The target is a response regulator from Clostridia.

Target sequence: MLKTVLLIMRRASLAQGLMAKVQDAPGLQLCYEPDYANADVAIRSHLATGALLEVAEDGAQDIGFCLALCAWLREVTPHCRLMLMCPEGQAETVHRAIEAKRRGEIDDFVFYDVSLDYLAACLQSL

Starting minibinder sequence: HRRPRQVKEAFDDALWRLFDIIEELRRLRAEGGNPAALRAAERADRETRRELRELREEFLERLA

A model of the two together, with the target as the first chain:
Amino acid sequence: MLKTVLLIMRRASLAQGLMAKVQDAPGLQLCYEPDYANADVAIRSHLATGALLEVAEDGAQDIGFCLALCAWLREVTPHCRLMLMCPEGQAETVHRAIEAKRRGEIDDFVFYDVSLDYLAACLQSL
Amino acid sequence: HRRPRQVKEAFDDALWRLFDIIEELRRLRAEGGNPAALRAAERADRETRRELRELREEFLERLA
């Protein structure tokens, strides 16, 4: 069965690198969605069972925004597992991400500084 | 040699320790006046983050 994971992130080069990394992985497809406001539509249209959301260091798509979006996605696309990608240098962001994982508000999170190999393995198991 | 599940469990335990360290750093910075404790907590933060990185590498090594 084909697993589709949606990449909700502003950095197109990261999305392209990750898609290239898994292009030979059987049963996994990654789709790029740069517009966070379109996340619920994109999850449904791609039949995505997972989503990776980039938490921005600065700007609108910070940890609070991403957690609120995840709460919405839990309501409208509850089948989709949710993972955050967090800036490890922001203590408040990290603290909130760990708490959200403990509470089941997200399924997991990773830091920005993980290798592409590790991130790909996480997405395959998501 | 640990199995991938055991490595994941150790990783999750280290995350819980990092949560506590961040909370302690917030408290120490807000109260002030204890530079030795602040330095120790900052060291624990760096060491725990290093442990998380090492466990990620171990996890990759243990994958089939």

Every structure and every effect on binding described here is a computed prediction, not a measurement.

## Variant 1: binder Leu60

Q: Does p.Leu60Gly affect how the binder binds the target?

A: It seems to: predicted binding weakens. Neither this variant nor the starting design can be placed reliably on the target, so contacts offer no explanation. Glycine removes a hydrophobic side chain and tends to loosen helices, which may unsettle the binder's second helix.

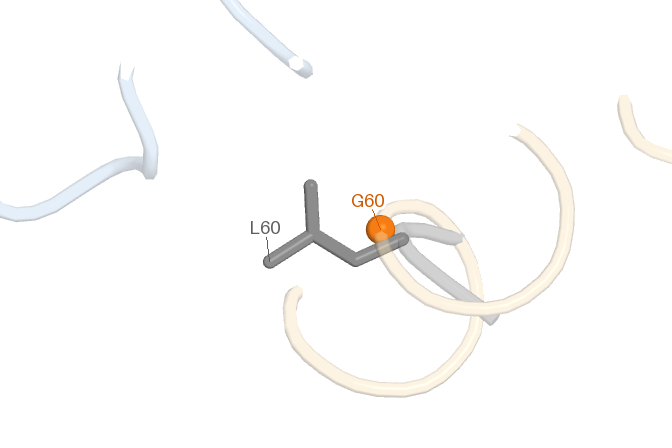
Close-up of p.Leu60Gly, with the old side chain gray and the new one orange; target residues, blue in close-ups, are too distant to appear here. Throughout, dashed lines are the polar contacts of just the one model drawn; the text follows the consensus of the predictions, so the two can differ.

## Variant 2: binder Asp12

Q: Is p.Asp12Tyr a gain or a loss for binding, in your view?

A: A loss, by the prediction. A small acidic side chain on the first helix becomes a large aromatic one. The binder's position stays uncertain, so the loss cannot be traced to any contact.

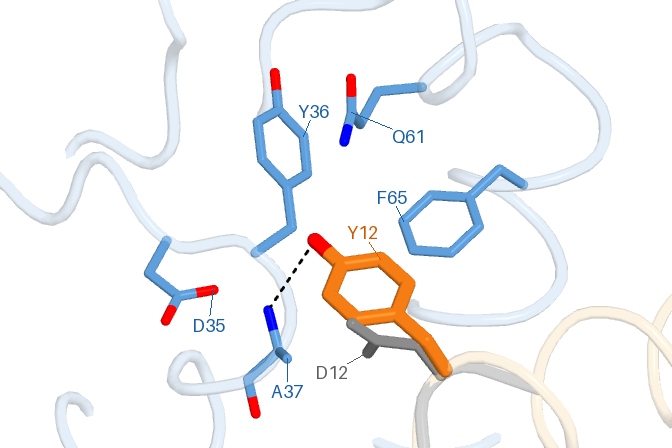
The p.Asp12Tyr substitution, with target residues Asp35, Tyr36, Ala37, Gln61 and Phe65.

## Variant 3: binder Phe19

Q: What is your call on p.Phe19Ile: keep, cut, or indifferent?

A: Cut; modelled binding worsens. Isoleucine replaces an aromatic ring on the first helix with a branched, still fairly bulky side chain. No dependable binding arrangement emerges with either residue.

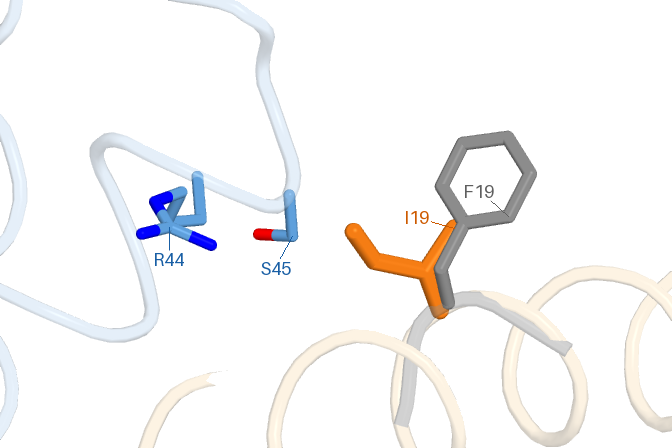
The p.Phe19Ile substitution, with target residues Arg44 and Ser45.

## Variant 4: binder Glu23

Q: Is p.Glu23Lys tolerated without loss of affinity?

A: No, predicted affinity falls. The substitution turns a negative charge on the first helix positive, but there is no trustworthy complex to show what either charge meets. The starting design remains the running best.

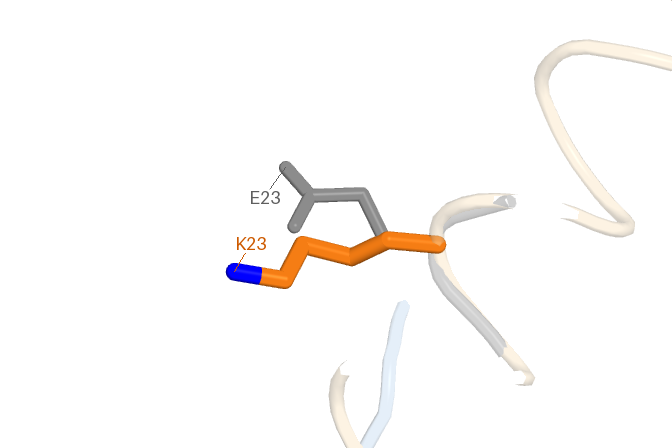
The p.Glu23Lys substitution, with no target residue near enough to draw.

## Variant 5: binder Phe19

Q: What is p.Phe19Ala likely to do to binding?

A: It is predicted to enhance it greatly. The binder now takes up a well-defined position, with its Ala19 resting against target Ile98. A plausible reading is that this spot has room for a methyl group, whereas phenylalanine and isoleucine both keep the first helix from settling against the target. Alanine's preference for helices may also help. This variant becomes the running best, and Ala19 is carried forward.

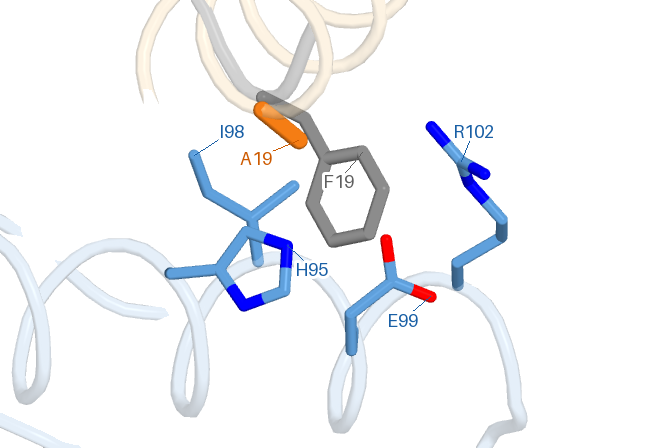
The p.Phe19Ala substitution, with target residues His95, Ile98, Glu99 and Arg102.

## Variant 6: binder Arg56

Q: Does p.Arg56Phe favour or disfavour binding to the target?

A: It strongly disfavours predicted binding. Arg56, on the binder's second helix, forms a salt bridge with target Asp113 and lies against target Val114 and Tyr118. Phenylalanine cannot pair with that charge, and the binder is modelled in a different arrangement, with the ring against target Asp40, Val41, Arg44 and Trp72. This suggests that the arginine helps hold the binder at its site, and it stays.

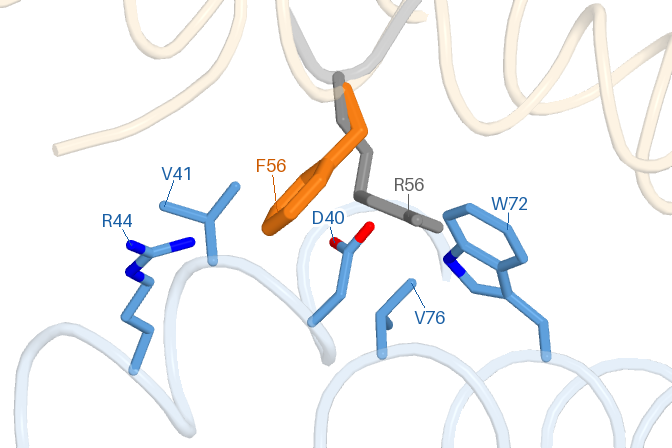
The p.Arg56Phe substitution, with target residues Asp40, Val41, Arg44, Trp72 and Val76.

## Variant 7: binder Leu63

Q: Does p.Leu63Phe make a difference to binding?

A: It appears to: computed binding weakens sharply. Leu63, at the end of the binder's second helix, only grazes target Ala121, yet with phenylalanine the binder can no longer be placed with confidence. The ring may be too bulky here, though so light a contact hardly explains so large a loss. Leucine is retained.

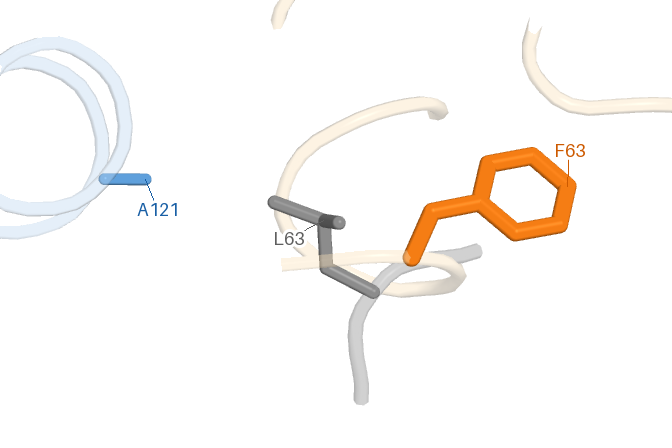
The p.Leu63Phe substitution, with target residue Ala121.

## Variant 8: binder Arg56

Q: Would you count p.Arg56Tyr as a gain or a loss?

A: A predicted loss. Tyrosine preserves the packing against target Val114 and Tyr118 but gives up the salt bridge to target Asp113. Binder Arg53 pairs with that aspartate instead, evidently without making up the difference. Both aromatic replacements fall short, which suggests that position 56 needs arginine's positive tip as well as its long stem. The running best is unchanged.

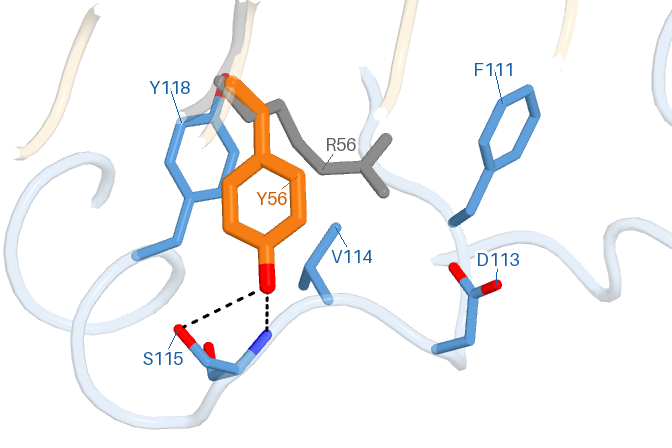
The p.Arg56Tyr substitution, with target residues Phe111, Asp113, Val114, Ser115 and Tyr118.

## Variant 9: binder Arg26

Q: Keep, cut, or indifferent: where does p.Arg26Val belong?

A: Indifferent; predicted binding is about flat. Arg26, on the binder's first helix, makes a salt bridge with target Glu92, while valine has no lasting contact with the target. That bridge apparently adds little, perhaps because water competes for both charges. The running best keeps arginine.

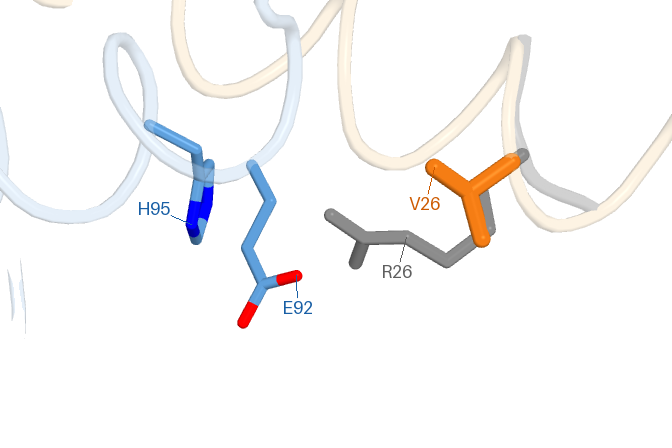
The p.Arg26Val substitution, with target residues Glu92 and His95.

## Variant 10: binder Phe59

Q: Can the binder take p.Phe59Trp without losing affinity?

A: Yes, and predicted affinity even improves. Phe59, on the binder's second helix, only brushes target Tyr118. Tryptophan's larger double ring settles against target Tyr118, Ala121 and Cys122, probably burying more of this largely nonpolar patch. Binder Lys8 also gains a hydrogen bond to target Tyr118. The running best now carries Ala19 and Trp59.

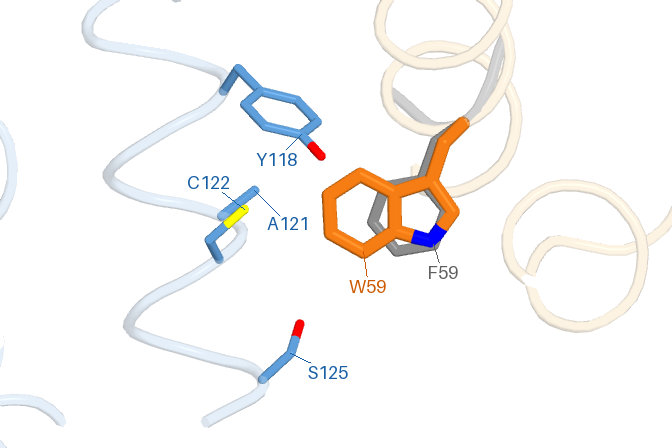
The p.Phe59Trp substitution, with target residues Tyr118, Ala121, Cys122 and Ser125.

## Variant 11: binder Arg26

Q: What would you expect p.Arg26Gln to do to binding?

A: Next to nothing, as modelled. Glutamine is polar but uncharged, and the salt bridge with target Glu92 dwindles to a glancing contact. Together with the valine result, this implies that the charge at position 26 is dispensable. The substitution is not carried forward.

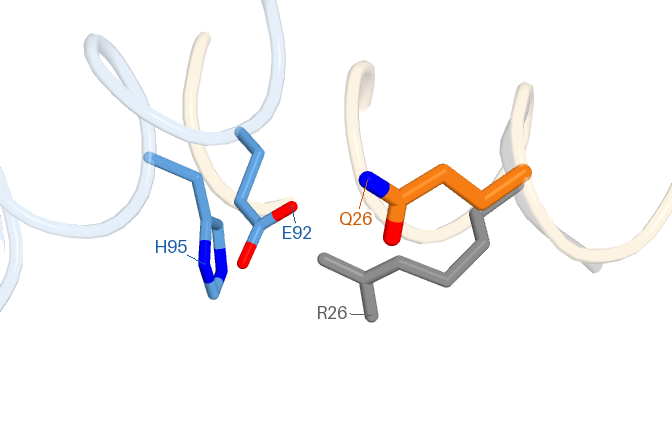
The p.Arg26Gln substitution, with target residues Glu92 and His95.

## Variant 12: binder Ile22

Q: Is binding favoured or disfavoured by p.Ile22Val?

A: It is heavily disfavoured in the prediction. Ile22, on the binder's first helix, nestles among target Ala91, Val94 and His95. Valine is only one carbon smaller, yet the binder docks differently, with the valine against target Ala68. The full reach of isoleucine seems necessary to fill its patch, and the running best retains it.

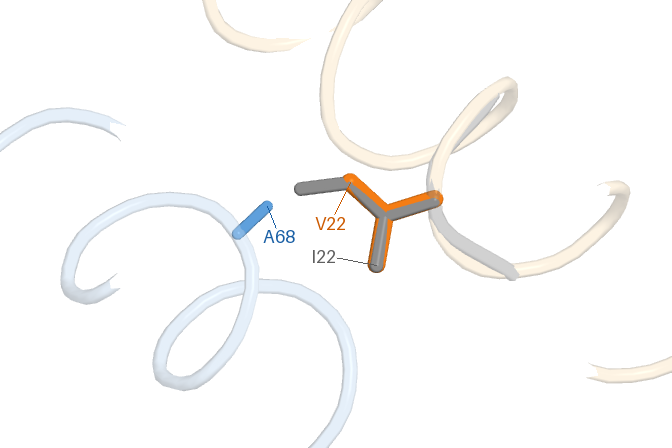
The p.Ile22Val substitution, with target residue Ala68.

## Variant 13: binder Leu63

Q: Does p.Leu63Ile change how well the binder holds the target?

A: It doesn't appear to; predicted binding is about the same. Isoleucine skims target Ala121 just as leucine does, and binder Lys8 loses its hydrogen bond to target Tyr118 at no evident cost. Position 63 seems to accept an aliphatic side chain of equal size more readily than a ring. Leucine stays.

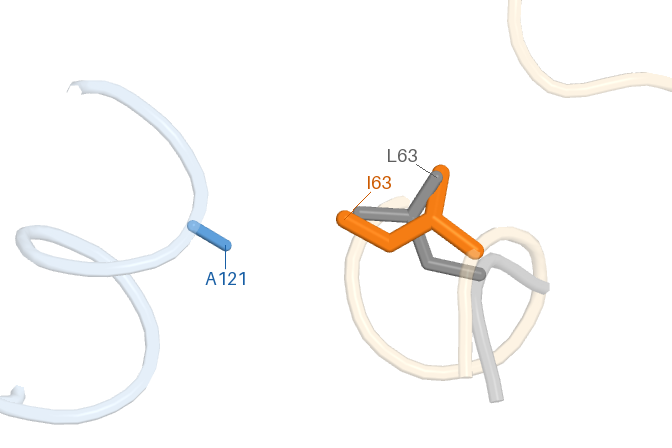
The p.Leu63Ile substitution, with target residue Ala121.

## Variant 14: binder Trp59

Q: In your view, does binding gain or lose from p.Trp59Tyr?

A: It is expected to lose. Tyrosine still leans on target Tyr118 but no longer covers target Ala121 and Cys122. A single ring is probably too small to span the patch, so tryptophan remains in the running best.

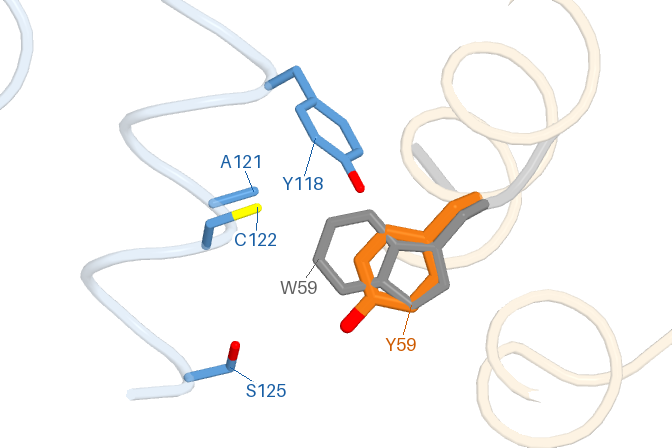
The p.Trp59Tyr substitution, with target residues Tyr118, Ala121, Cys122 and Ser125.

## Variant 15: binder Trp59

Q: How would you call p.Trp59Ile: keep, cut, or indifferent?

A: Cut; computed binding is far worse. Of tryptophan's target partners, isoleucine keeps only Tyr118. Binder Lys8 also loses both its salt bridge with target Asp108 and its hydrogen bond to target Tyr118. Those losses, along with the missing flat aromatic surface, may explain why isoleucine costs more than tyrosine.

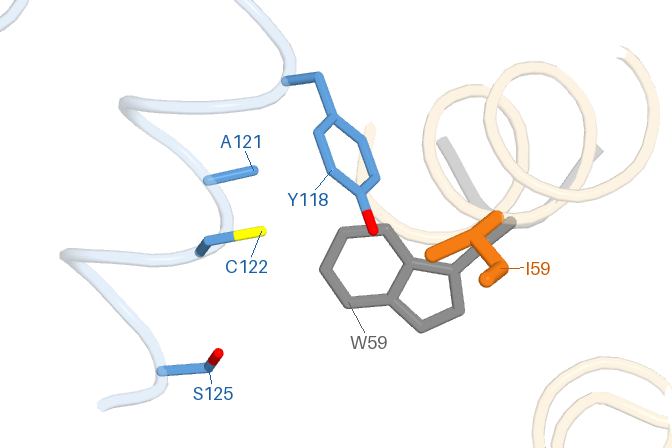
The p.Trp59Ile substitution, with target residues Tyr118, Ala121, Cys122 and Ser125.

## Variant 16: binder Phe11

Q: Is p.Phe11Arg tolerated with no cost to affinity?

A: Yes, and modelled affinity rises. Phe11, on the binder's first helix, scarcely reaches target Tyr118. Arginine instead forms a salt bridge with target Asp108 and a hydrogen bond to the backbone of target Phe109, both in a strand.

There are trade-offs: the arginine sits near the like charge of target Lys101, binder Asp12 is now close to the equally negative target Asp108, and binder Lys8 loses its bridge to that target aspartate. The new polar contacts presumably outweigh these costs. This variant becomes the running best.

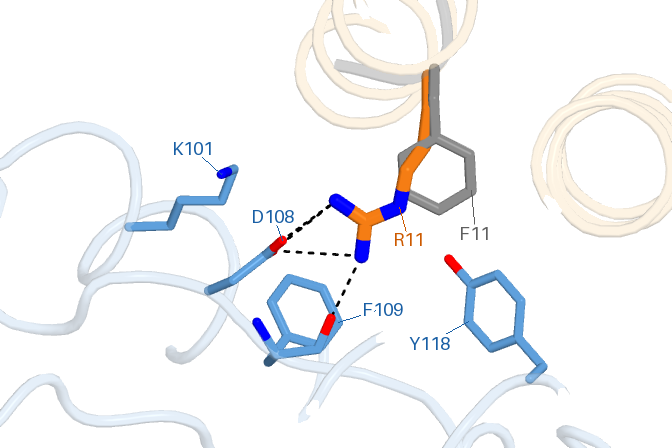
The p.Phe11Arg substitution, with target residues Lys101, Asp108, Phe109 and Tyr118.

## What the target wants from a binder

The best design overall is p.Phe11Arg + p.Phe19Ala + p.Phe59Trp, predicted to bind far better than the starting design and modelled with a confident interface.

Final sequence: HRRPRQVKEARDDALWRLADIIEELRRLRAEGGNPAALRAAERADRETRRELRELREEWLERLA

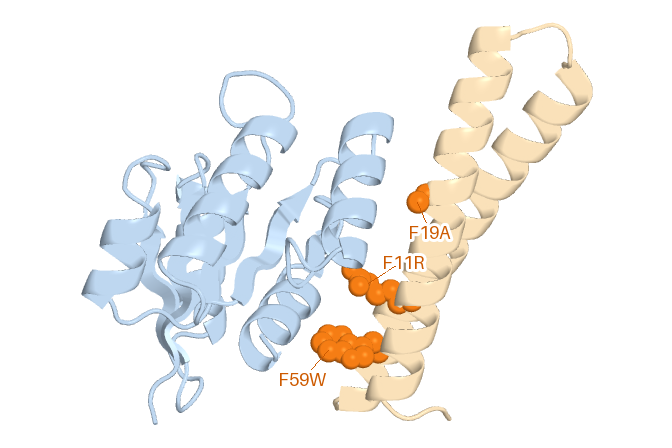
The whole final complex, with the target pale blue, the binder pale orange, and the side chains that differ from the start as orange spheres.

On the binder's first helix, the predictions favour a closely fitted nonpolar face. Binder Leu15, Trp16, Leu18 and a small Ala19 gather around target Ile98, while binder Ile22 fits against target Ala91, Val94 and His95. Polar contacts flank this face: binder Arg11 engages target Asp108 and the Phe109 backbone, binder Asp12 pairs with target Lys101, and binder Glu23 hydrogen-bonds to target His95.

On the second helix, they favour arginine at 56, opposite target Asp113, and tryptophan at 59, across target Tyr118, Ala121 and Cys122. Binder Leu60 adds packing against target Asp117 and Tyr118, and binder Arg49 hydrogen-bonds to the backbone of target Glu88. The roles of binder positions 15, 16, 18 and 49 rest on the modelled structure alone, since no variant tests them.

Binder position 26 tolerates losing its charge, and 63 accepts leucine or isoleucine. The predictions argue against bulk at 19, a shorter side chain at 22, an aromatic ring at 56 or 63, and a side chain smaller than tryptophan at 59.